Swapping side chains on a nanobody against a bacterial tRNA-binding domain

The surface this nanobody covers on its target, a bacterial tRNA-binding domain-containing protein, is made of short stretches of strand, the edge of a helix and several loops. It mixes hydrophobic side chains with charged ones and exposed backbone.

Target: MATITNFKKFDMRVGTIIKVEDFITARNPSYIVYVDFGGDLQMKKSTVQATNYSKEALIGKQIVAVTNLPAKKMNDCISEVFILGVRAKEGGLSLLVPDDNAENGERIF

Starting nanobody: QVQLVETGGGLVQPGGSLRLSCTASGFTGGVRLMTWYRQAPGKQRELVAVISTKKGKTNYTDSVRGRFTISRDNTKNMVYLQMNSLKPEDTAVYYCNVDDSDSWGQGTQVTVSS

A model of the two together, with the target as the first chain:
Amino acid sequence: MATITNFKKFDMRVGTIIKVEDFITARNPSYIVYVDFGGDLQMKKSTVQATNYSKEALIGKQIVAVTNLPAKKMNDCISEVFILGVRAKEGGLSLLVPDDNAENGERIF
Amino acid sequence: QVQLVETGGGLVQPGGSLRLSCTASGFTGGVRLMTWYRQAPGKQRELVAVISTKKGKTNYTDSVRGRFTISRDNTKNMVYLQMNSLKPEDTAVYYCNVDDSDSWGQGTQVTVSS
Repeated sequence: MATITNFKKFDMRVGTIIKVEDFITARNPSYIVYVDFGGDLQMKKSTVQATNYSKEALIGKQIVAVTNLPAKKMNDCISEVFILGVRAKEGGLSLLVPDDNAENGERIF
Repeated sequence: QVQLVETGGGLVQPGGSLRLSCTASGFTGGVRLMTWYRQAPGKQRELVAVISTKKGKTNYTDSVRGRFTISRDNTKNMVYLQMNSLKPEDTAVYYCNVDDSDSWGQGTQVTVSS
């Protein structure tokens, strides 16, 4: 049984995608995305199976990610954050996003 | 084809100010993100400031926060970088980019020297 204390251990934040690259070495079609979570402008890297979106549709999009997991090496990329999504009805990924205007770096509670 | 033209660089004394401008043209859709980068001799190009166009969110590297201000003219497809309290460490060629395009302008040289 999960507790509210367990939930609070995850640091989930709103960020904006500011760069998208093809992840050529991935086993499944994927992007490498770079996300601004506020604070020092150091783009946080993540891999995501969201190729059902065009790169243009991802640039400038706000998303939600877990920011306090250990970095994970994914072939030739280090994934620093875990972007949240669900399976899309039409196939591919549907990204979790804030419903309305949110500041980058706002924590999920 | 995207074309980017940076202007406004120059030679200034430490503590001085400059205002950089970037004109972007050749887009086939709406611009979602504008960025400023800089590249000092012998160093990699580094991200300096970002502004999203839809919601106007801005961010900066810590080395320029409080001194530089990125802004956009919604009516003219232009982005600006107001640079105040300039330091010798800010010396670089400054480049703008839109939507992380592969196109780059010539950049504009900023030199801060006494």

Numbering runs sequentially along each chain, with no antibody scheme. All structures and effects here come from computation, not from experiment. Each design is built on the best one so far, the incumbent, and compared with it. Swaps are always in the binder.

1. With L33→V/N59→E, predicted binding weakens sharply. L33 in CDR1 rests on the target's I18 and I59, while N59 in CDR2 hydrogen-bonds to the target's D36 and G39 backbone and lies against L41. The variant has no reliable pose. Glutamate is longer than asparagine and lacks its amide donor, a plausible mismatch here, but either swap could be responsible.

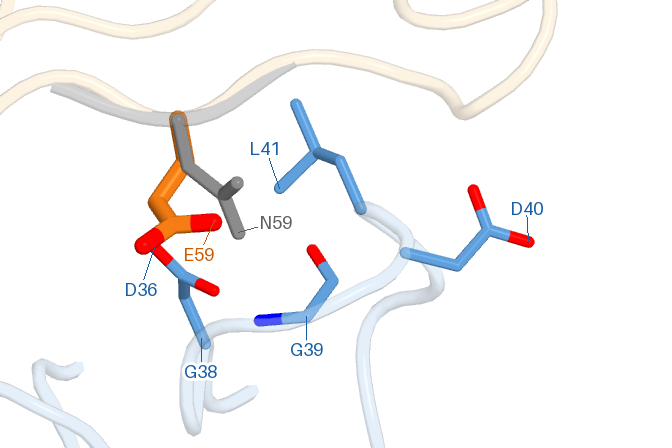
N59→E laid onto the earlier pose near target D36, G39 and L41, with the old side chain gray, the new one orange and target residues blue. In every panel, a dashed line is a polar contact in that particular model; a bond that most other predictions lack is treated as absent in the text.

2. For this binder, L33→W/N59→Y/D100→Q is predicted to hinder binding severely. Two bulky rings replace compact side chains, and CDR3 gives up the charge that pairs D100 with the target's K19. No dependable complex emerges to separate the three effects.

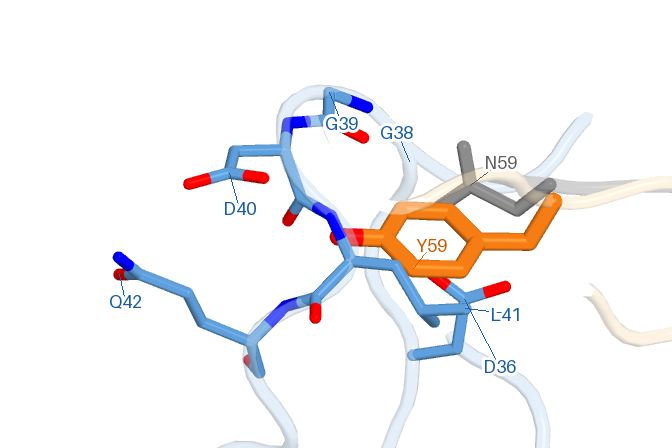
N59→Y laid onto the earlier pose beside target D36, G39 and L41.

3. L33→K/K55→Q/D100→Y may render the binder far less potent than the incumbent, by prediction. K55 in CDR2 originally leans on the target's N101. The new placement is uncertain, though a charged lysine seems an awkward partner for the target's I18 and I59.

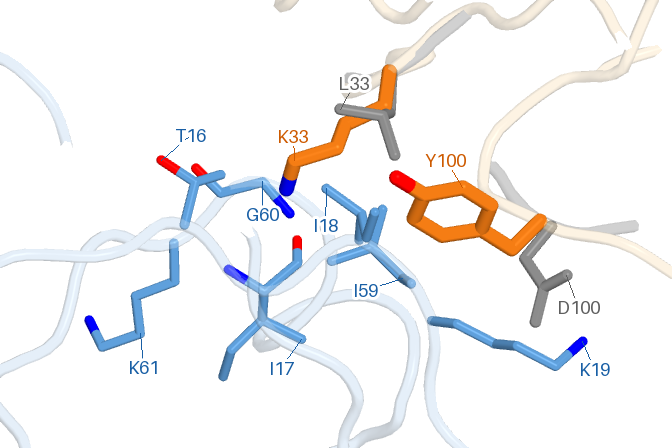
D100→Y and L33→K laid onto the earlier pose near target I18, K19 and I59.

4. When R32→K/K57→S is introduced into the incumbent, predicted binding improves. In CDR1, lysine keeps arginine's hydrogen bond to the target's E56 backbone but loses its packing there. In CDR2, serine gives up the salt bridge to the target's E103. These losses do not explain the gain. Both swaps carry forward.

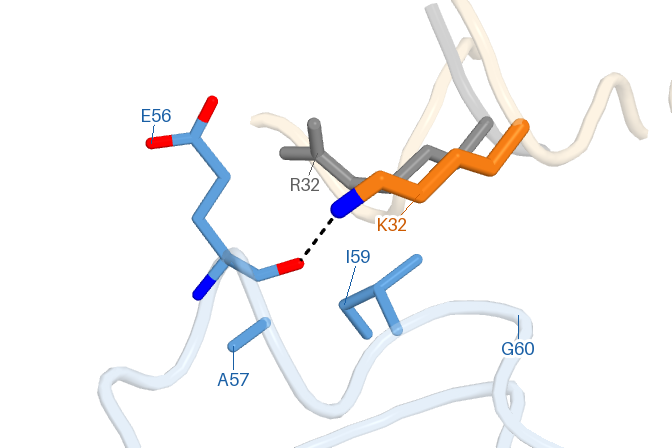
R32→K beside target E56, A57 and I59.

5. Put simply, K32→I/D100→T is expected to make this binder stick far less tightly. In the incumbent, K32 bonds to the target's E56 backbone, and D100 reaches both K19 and the V20 backbone. Isoleucine's side chain cannot hydrogen-bond, and threonine branches close to the main chain. Either might matter, but the pose is too uncertain to tell.

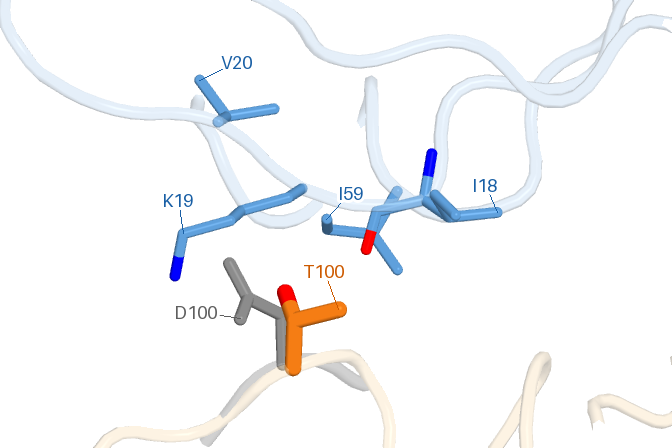
D100→T laid onto the earlier pose near target I18, K19 and V20.

6. It seems that L33→N/V50→I/D100→Y is strongly unfavorable to predicted binding. The swaps put a polar amide where leucine meets the target's I18, I59 and G60, enlarge the CDR2 valine that touches the target's L41, and bring a ring to the site by K19. The model finds no convincing arrangement.

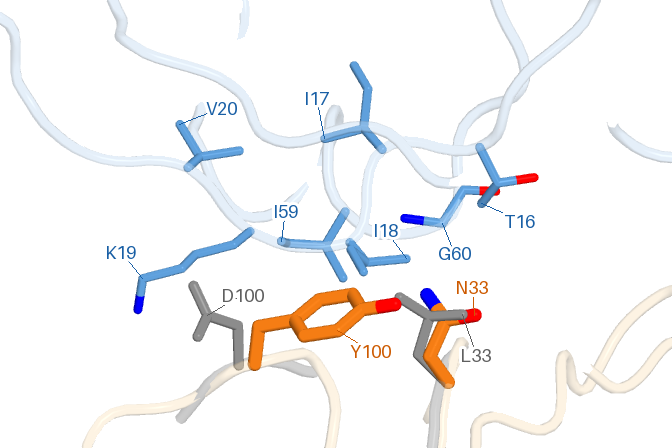
D100→Y and L33→N laid onto the earlier pose near target I18, K19 and I59.

7. With L33→Y/N59→R, computed binding falls steeply. Arginine might look like a natural partner for the target's D36, but it is much longer than the asparagine bonded there. Tyrosine also adds bulk by the target's isoleucines. With no trustworthy pose, crowding remains a guess.

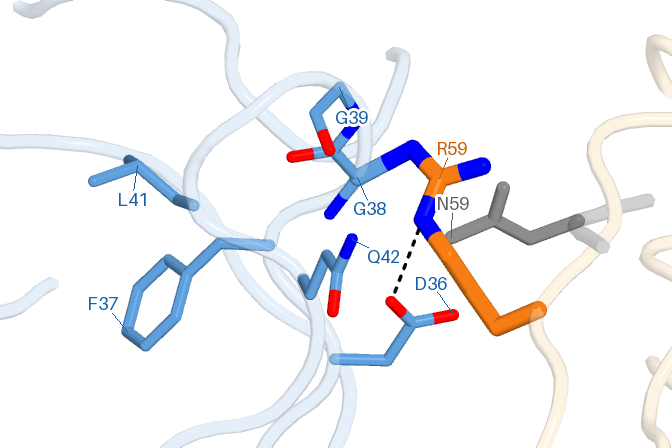
N59→R near target D36, G39 and L41.

8. For this binder, K32→V/L33→W/D100→E is predicted to hinder binding badly. Glutamate retains the charge that pairs with the target's K19, but valine removes the amine that bonds to the E56 backbone, and tryptophan is far larger than leucine. The complex is unresolved, and keeping that charge is evidently not enough.

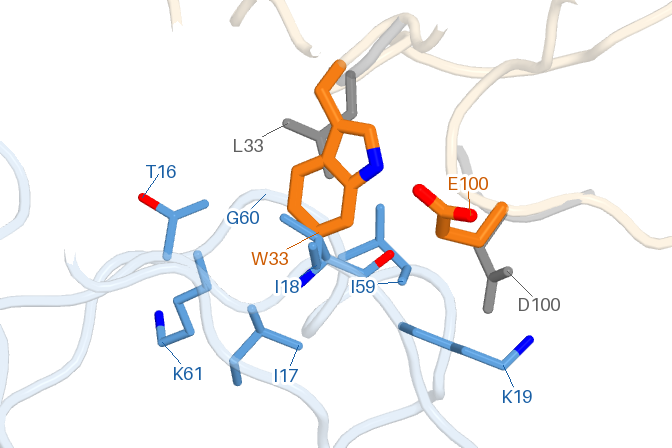
L33→W and D100→E laid onto the earlier pose near target I18, K19 and I59.

9. L33→V/K55→D may leave the binder about as potent as the incumbent in the model. Valine still meets the target's I18 and I59, losing only G60, and aspartate just grazes the target's N101. Valine's tolerance here points to N59→E as the likelier problem in design 1. The incumbent stays.

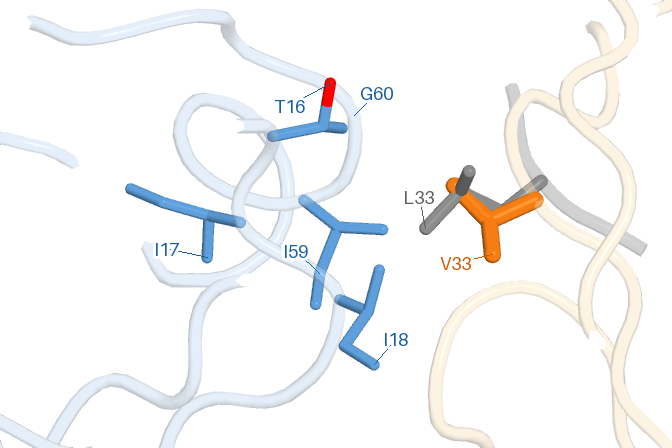
L33→V against target I18 and I59, near G60.

10. When S52→L/K55→R/G56→N enters the incumbent's CDR2, predicted binding improves. S52 has no stable contact, whereas leucine reaches the target's T16. R55 only brushes the target's N101 and E103, and N56, like the glycine before it, has no lasting partner. Elsewhere, the binder's T61 gains the target's L41, while L33 slips off G60. Added packing is a plausible cause, though no swap is isolated. All three carry forward.

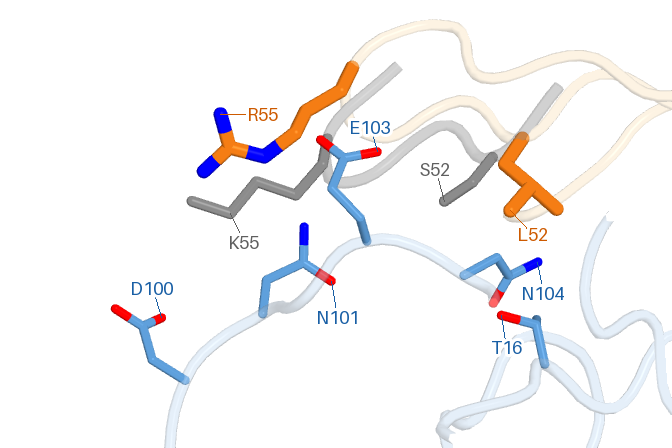
K55→R and S52→L near target T16, N101 and E103.

11. Put simply, L33→S/R55→F/D100→I is predicted to make this binder stick much less tightly. The pose shifts. S33 trades hydrophobic packing for a hydrogen bond to the target's I18 backbone, F55 skims N101, and I100 keeps none of aspartate's contacts. The binder's V50 picks up the target's I18, but L52 leaves T16. Losing both the packing at 33 and the polar bonds at 100 probably outweighs the new contacts.

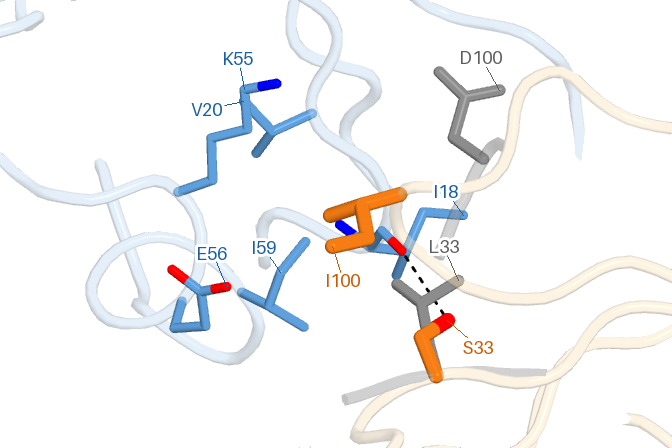
D100→I and L33→S near target I18, V20 and I59, with the old binder laid onto the new pose.

12. It seems that L33→V/S57→K/D99→N is favorable to predicted binding. V33 keeps the target's I18 and I59, and N99 in CDR3 lies on I59 as aspartate did, now without a charge against that hydrophobic side chain. K57 restores the salt bridge to the target's E103. The bridge may help, although design 4 improved while losing it. This becomes the incumbent.

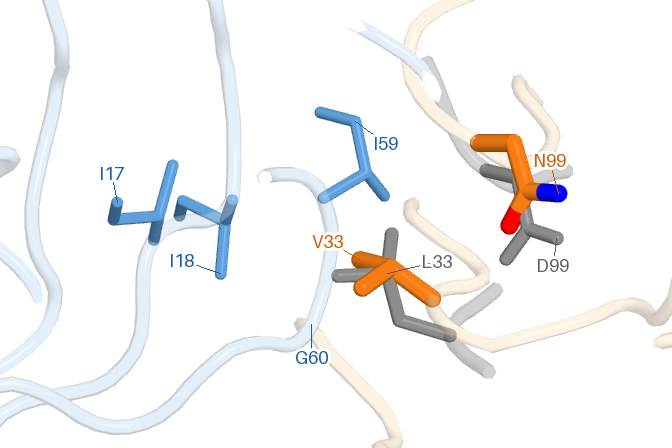
L33→V and D99→N near target I18 and I59.

13. With G30→N/D100→S, modelled binding improves. Position 30 in CDR1 has no steady contact before or after. Serine gives up the salt bridge to the target's K19 and the bond to the V20 backbone, but still packs on K19 and now hydrogen-bonds to the I18 backbone. A small hydroxyl appears to suit this strand edge, though N30 could contribute indirectly. Both swaps are kept.

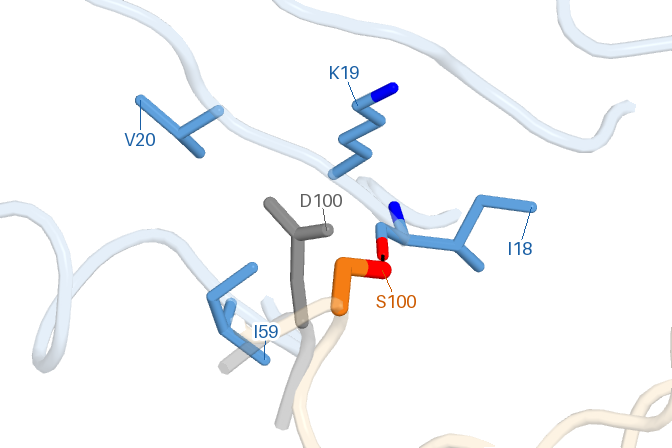
D100→S beside target I18, K19 and V20.

14. For this binder, K54→R/N59→H/N99→S is expected to hinder binding greatly. K54 in CDR2 hardly reaches the target's N101, and N99 rests on I59. N59 is more deeply engaged, bonding to the target's D36 and G39 and packing on G38 and L41. The variant has no credible pose, perhaps because histidine's ring cannot copy the amide's geometry.

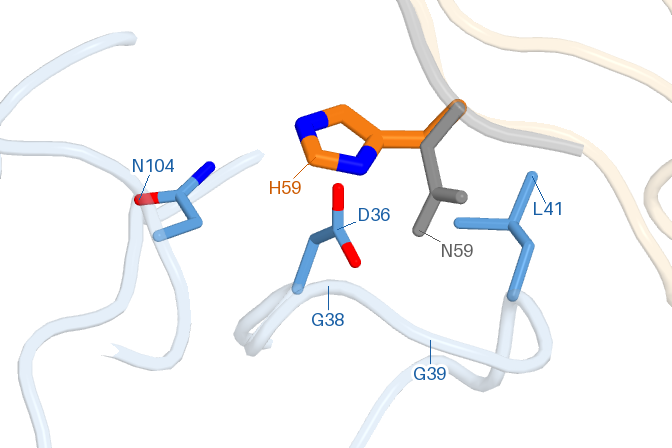
N59→H laid onto the earlier pose near target D36, G39 and L41.

15. V50→S/N59→G may render the binder far less potent than the incumbent, according to the model. Both original side chains touch the target's L41. Serine is smaller and polar, and glycine has no side chain to bond with the target's D36 or G39. No reliable pose results, and lost contact seems likelier than crowding.

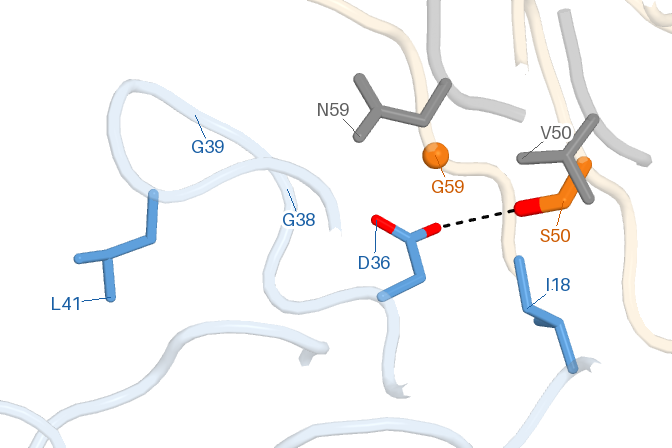
N59→G and V50→S near target D36, G39 and L41.

16. When R55→K/K57→R is introduced into the incumbent, predicted binding declines. R55 has settled against the target's N101, which lysine only grazes. R57 forms hydrogen bonds to the target's N101 and A102 backbone in place of the E103 salt bridge. Net charge is unchanged, so the placement of each side chain probably matters.

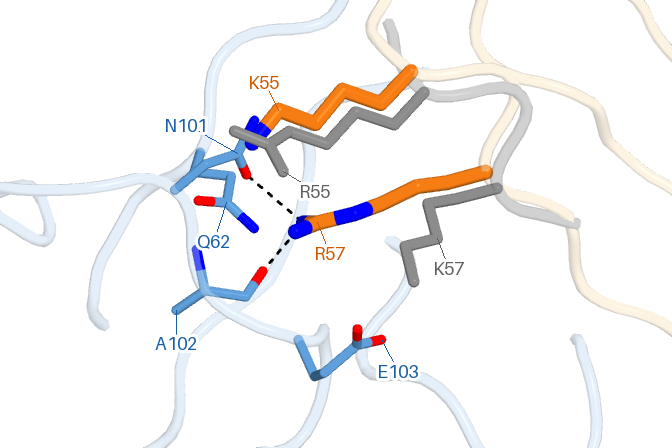
K57→R and R55→K near target N101, A102 and E103.

17. Put simply, K54→Y/N59→K/S100→F is predicted to make this binder stick far less tightly. Tyrosine replaces a marginal contact with the target's N101, lysine replaces the amide at D36 and G39, and phenylalanine removes the hydroxyl by I18. The placement is again uncertain, so the blame cannot be divided.

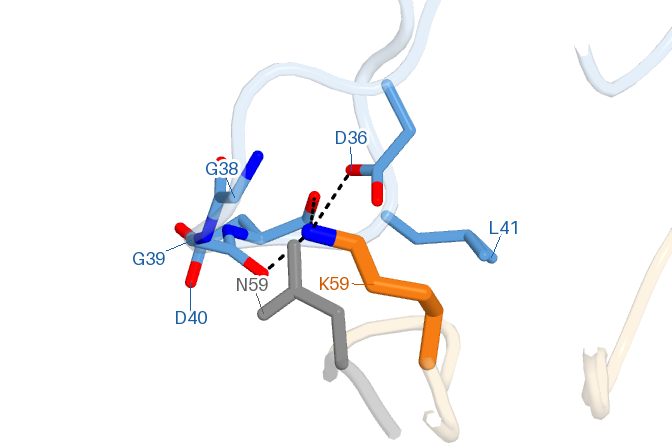
N59→K near target D36, G39 and L41.

Design 13 is the best overall, with a confidently modelled interface and much better predicted binding than the start. It carries G30→N/R32→K/L33→V/S52→L/K55→R/G56→N/D99→N/D100→S, with position 57 back at lysine.

Final nanobody: QVQLVETGGGLVQPGGSLRLSCTASGFTGNVKVMTWYRQAPGKQRELVAVILTKRNKTNYTDSVRGRFTISRDNTKNMVYLQMNSLKPEDTAVYYCNVNSSDSWGQGTQVTVSS

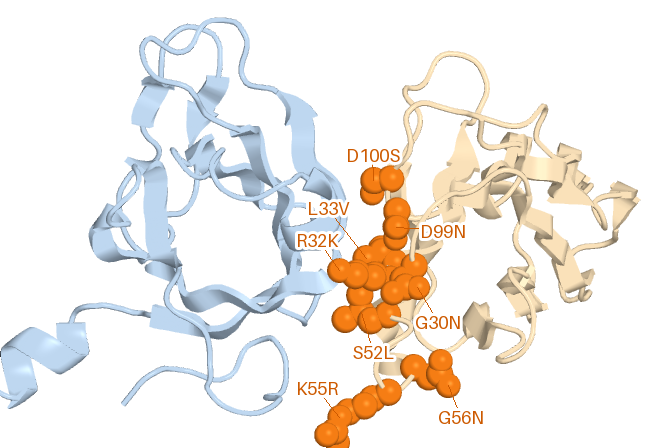
The final complex, with the target pale blue, the binder pale orange and the side chains that differ from the start as orange spheres.

So what does this target want? The predictions favor asparagine at binder position 59, bonded to the target's D36 and G39. Every design that replaces it fares far worse, whether the newcomer is acidic, basic, aromatic or tiny, though each also carries other swaps. Nearby, the binder's L47, V50 and T61 pack on the target's L41, while framework residues Y60, D62 and R65 hydrogen-bond along the same loop.

Against the target's I18 and I59, the predictions favor a modest aliphatic side chain, valine or leucine, at binder position 33, with asparagine at 99 alongside. Lysine at 32 supplies a donor for the target's E56 backbone, and a small serine at 100 bonds to the I18 backbone with no need for a salt bridge. In CDR2, the favored combination is leucine at 52 on the target's T16, arginine at 55 on N101 and lysine at 57 by E103.

The choices to avoid, with the caution that all appear only in combinations, are rings or polar groups at 33, branched hydrophobes at 32, anything larger than aspartate or branched near the backbone at 100, and any replacement for N59.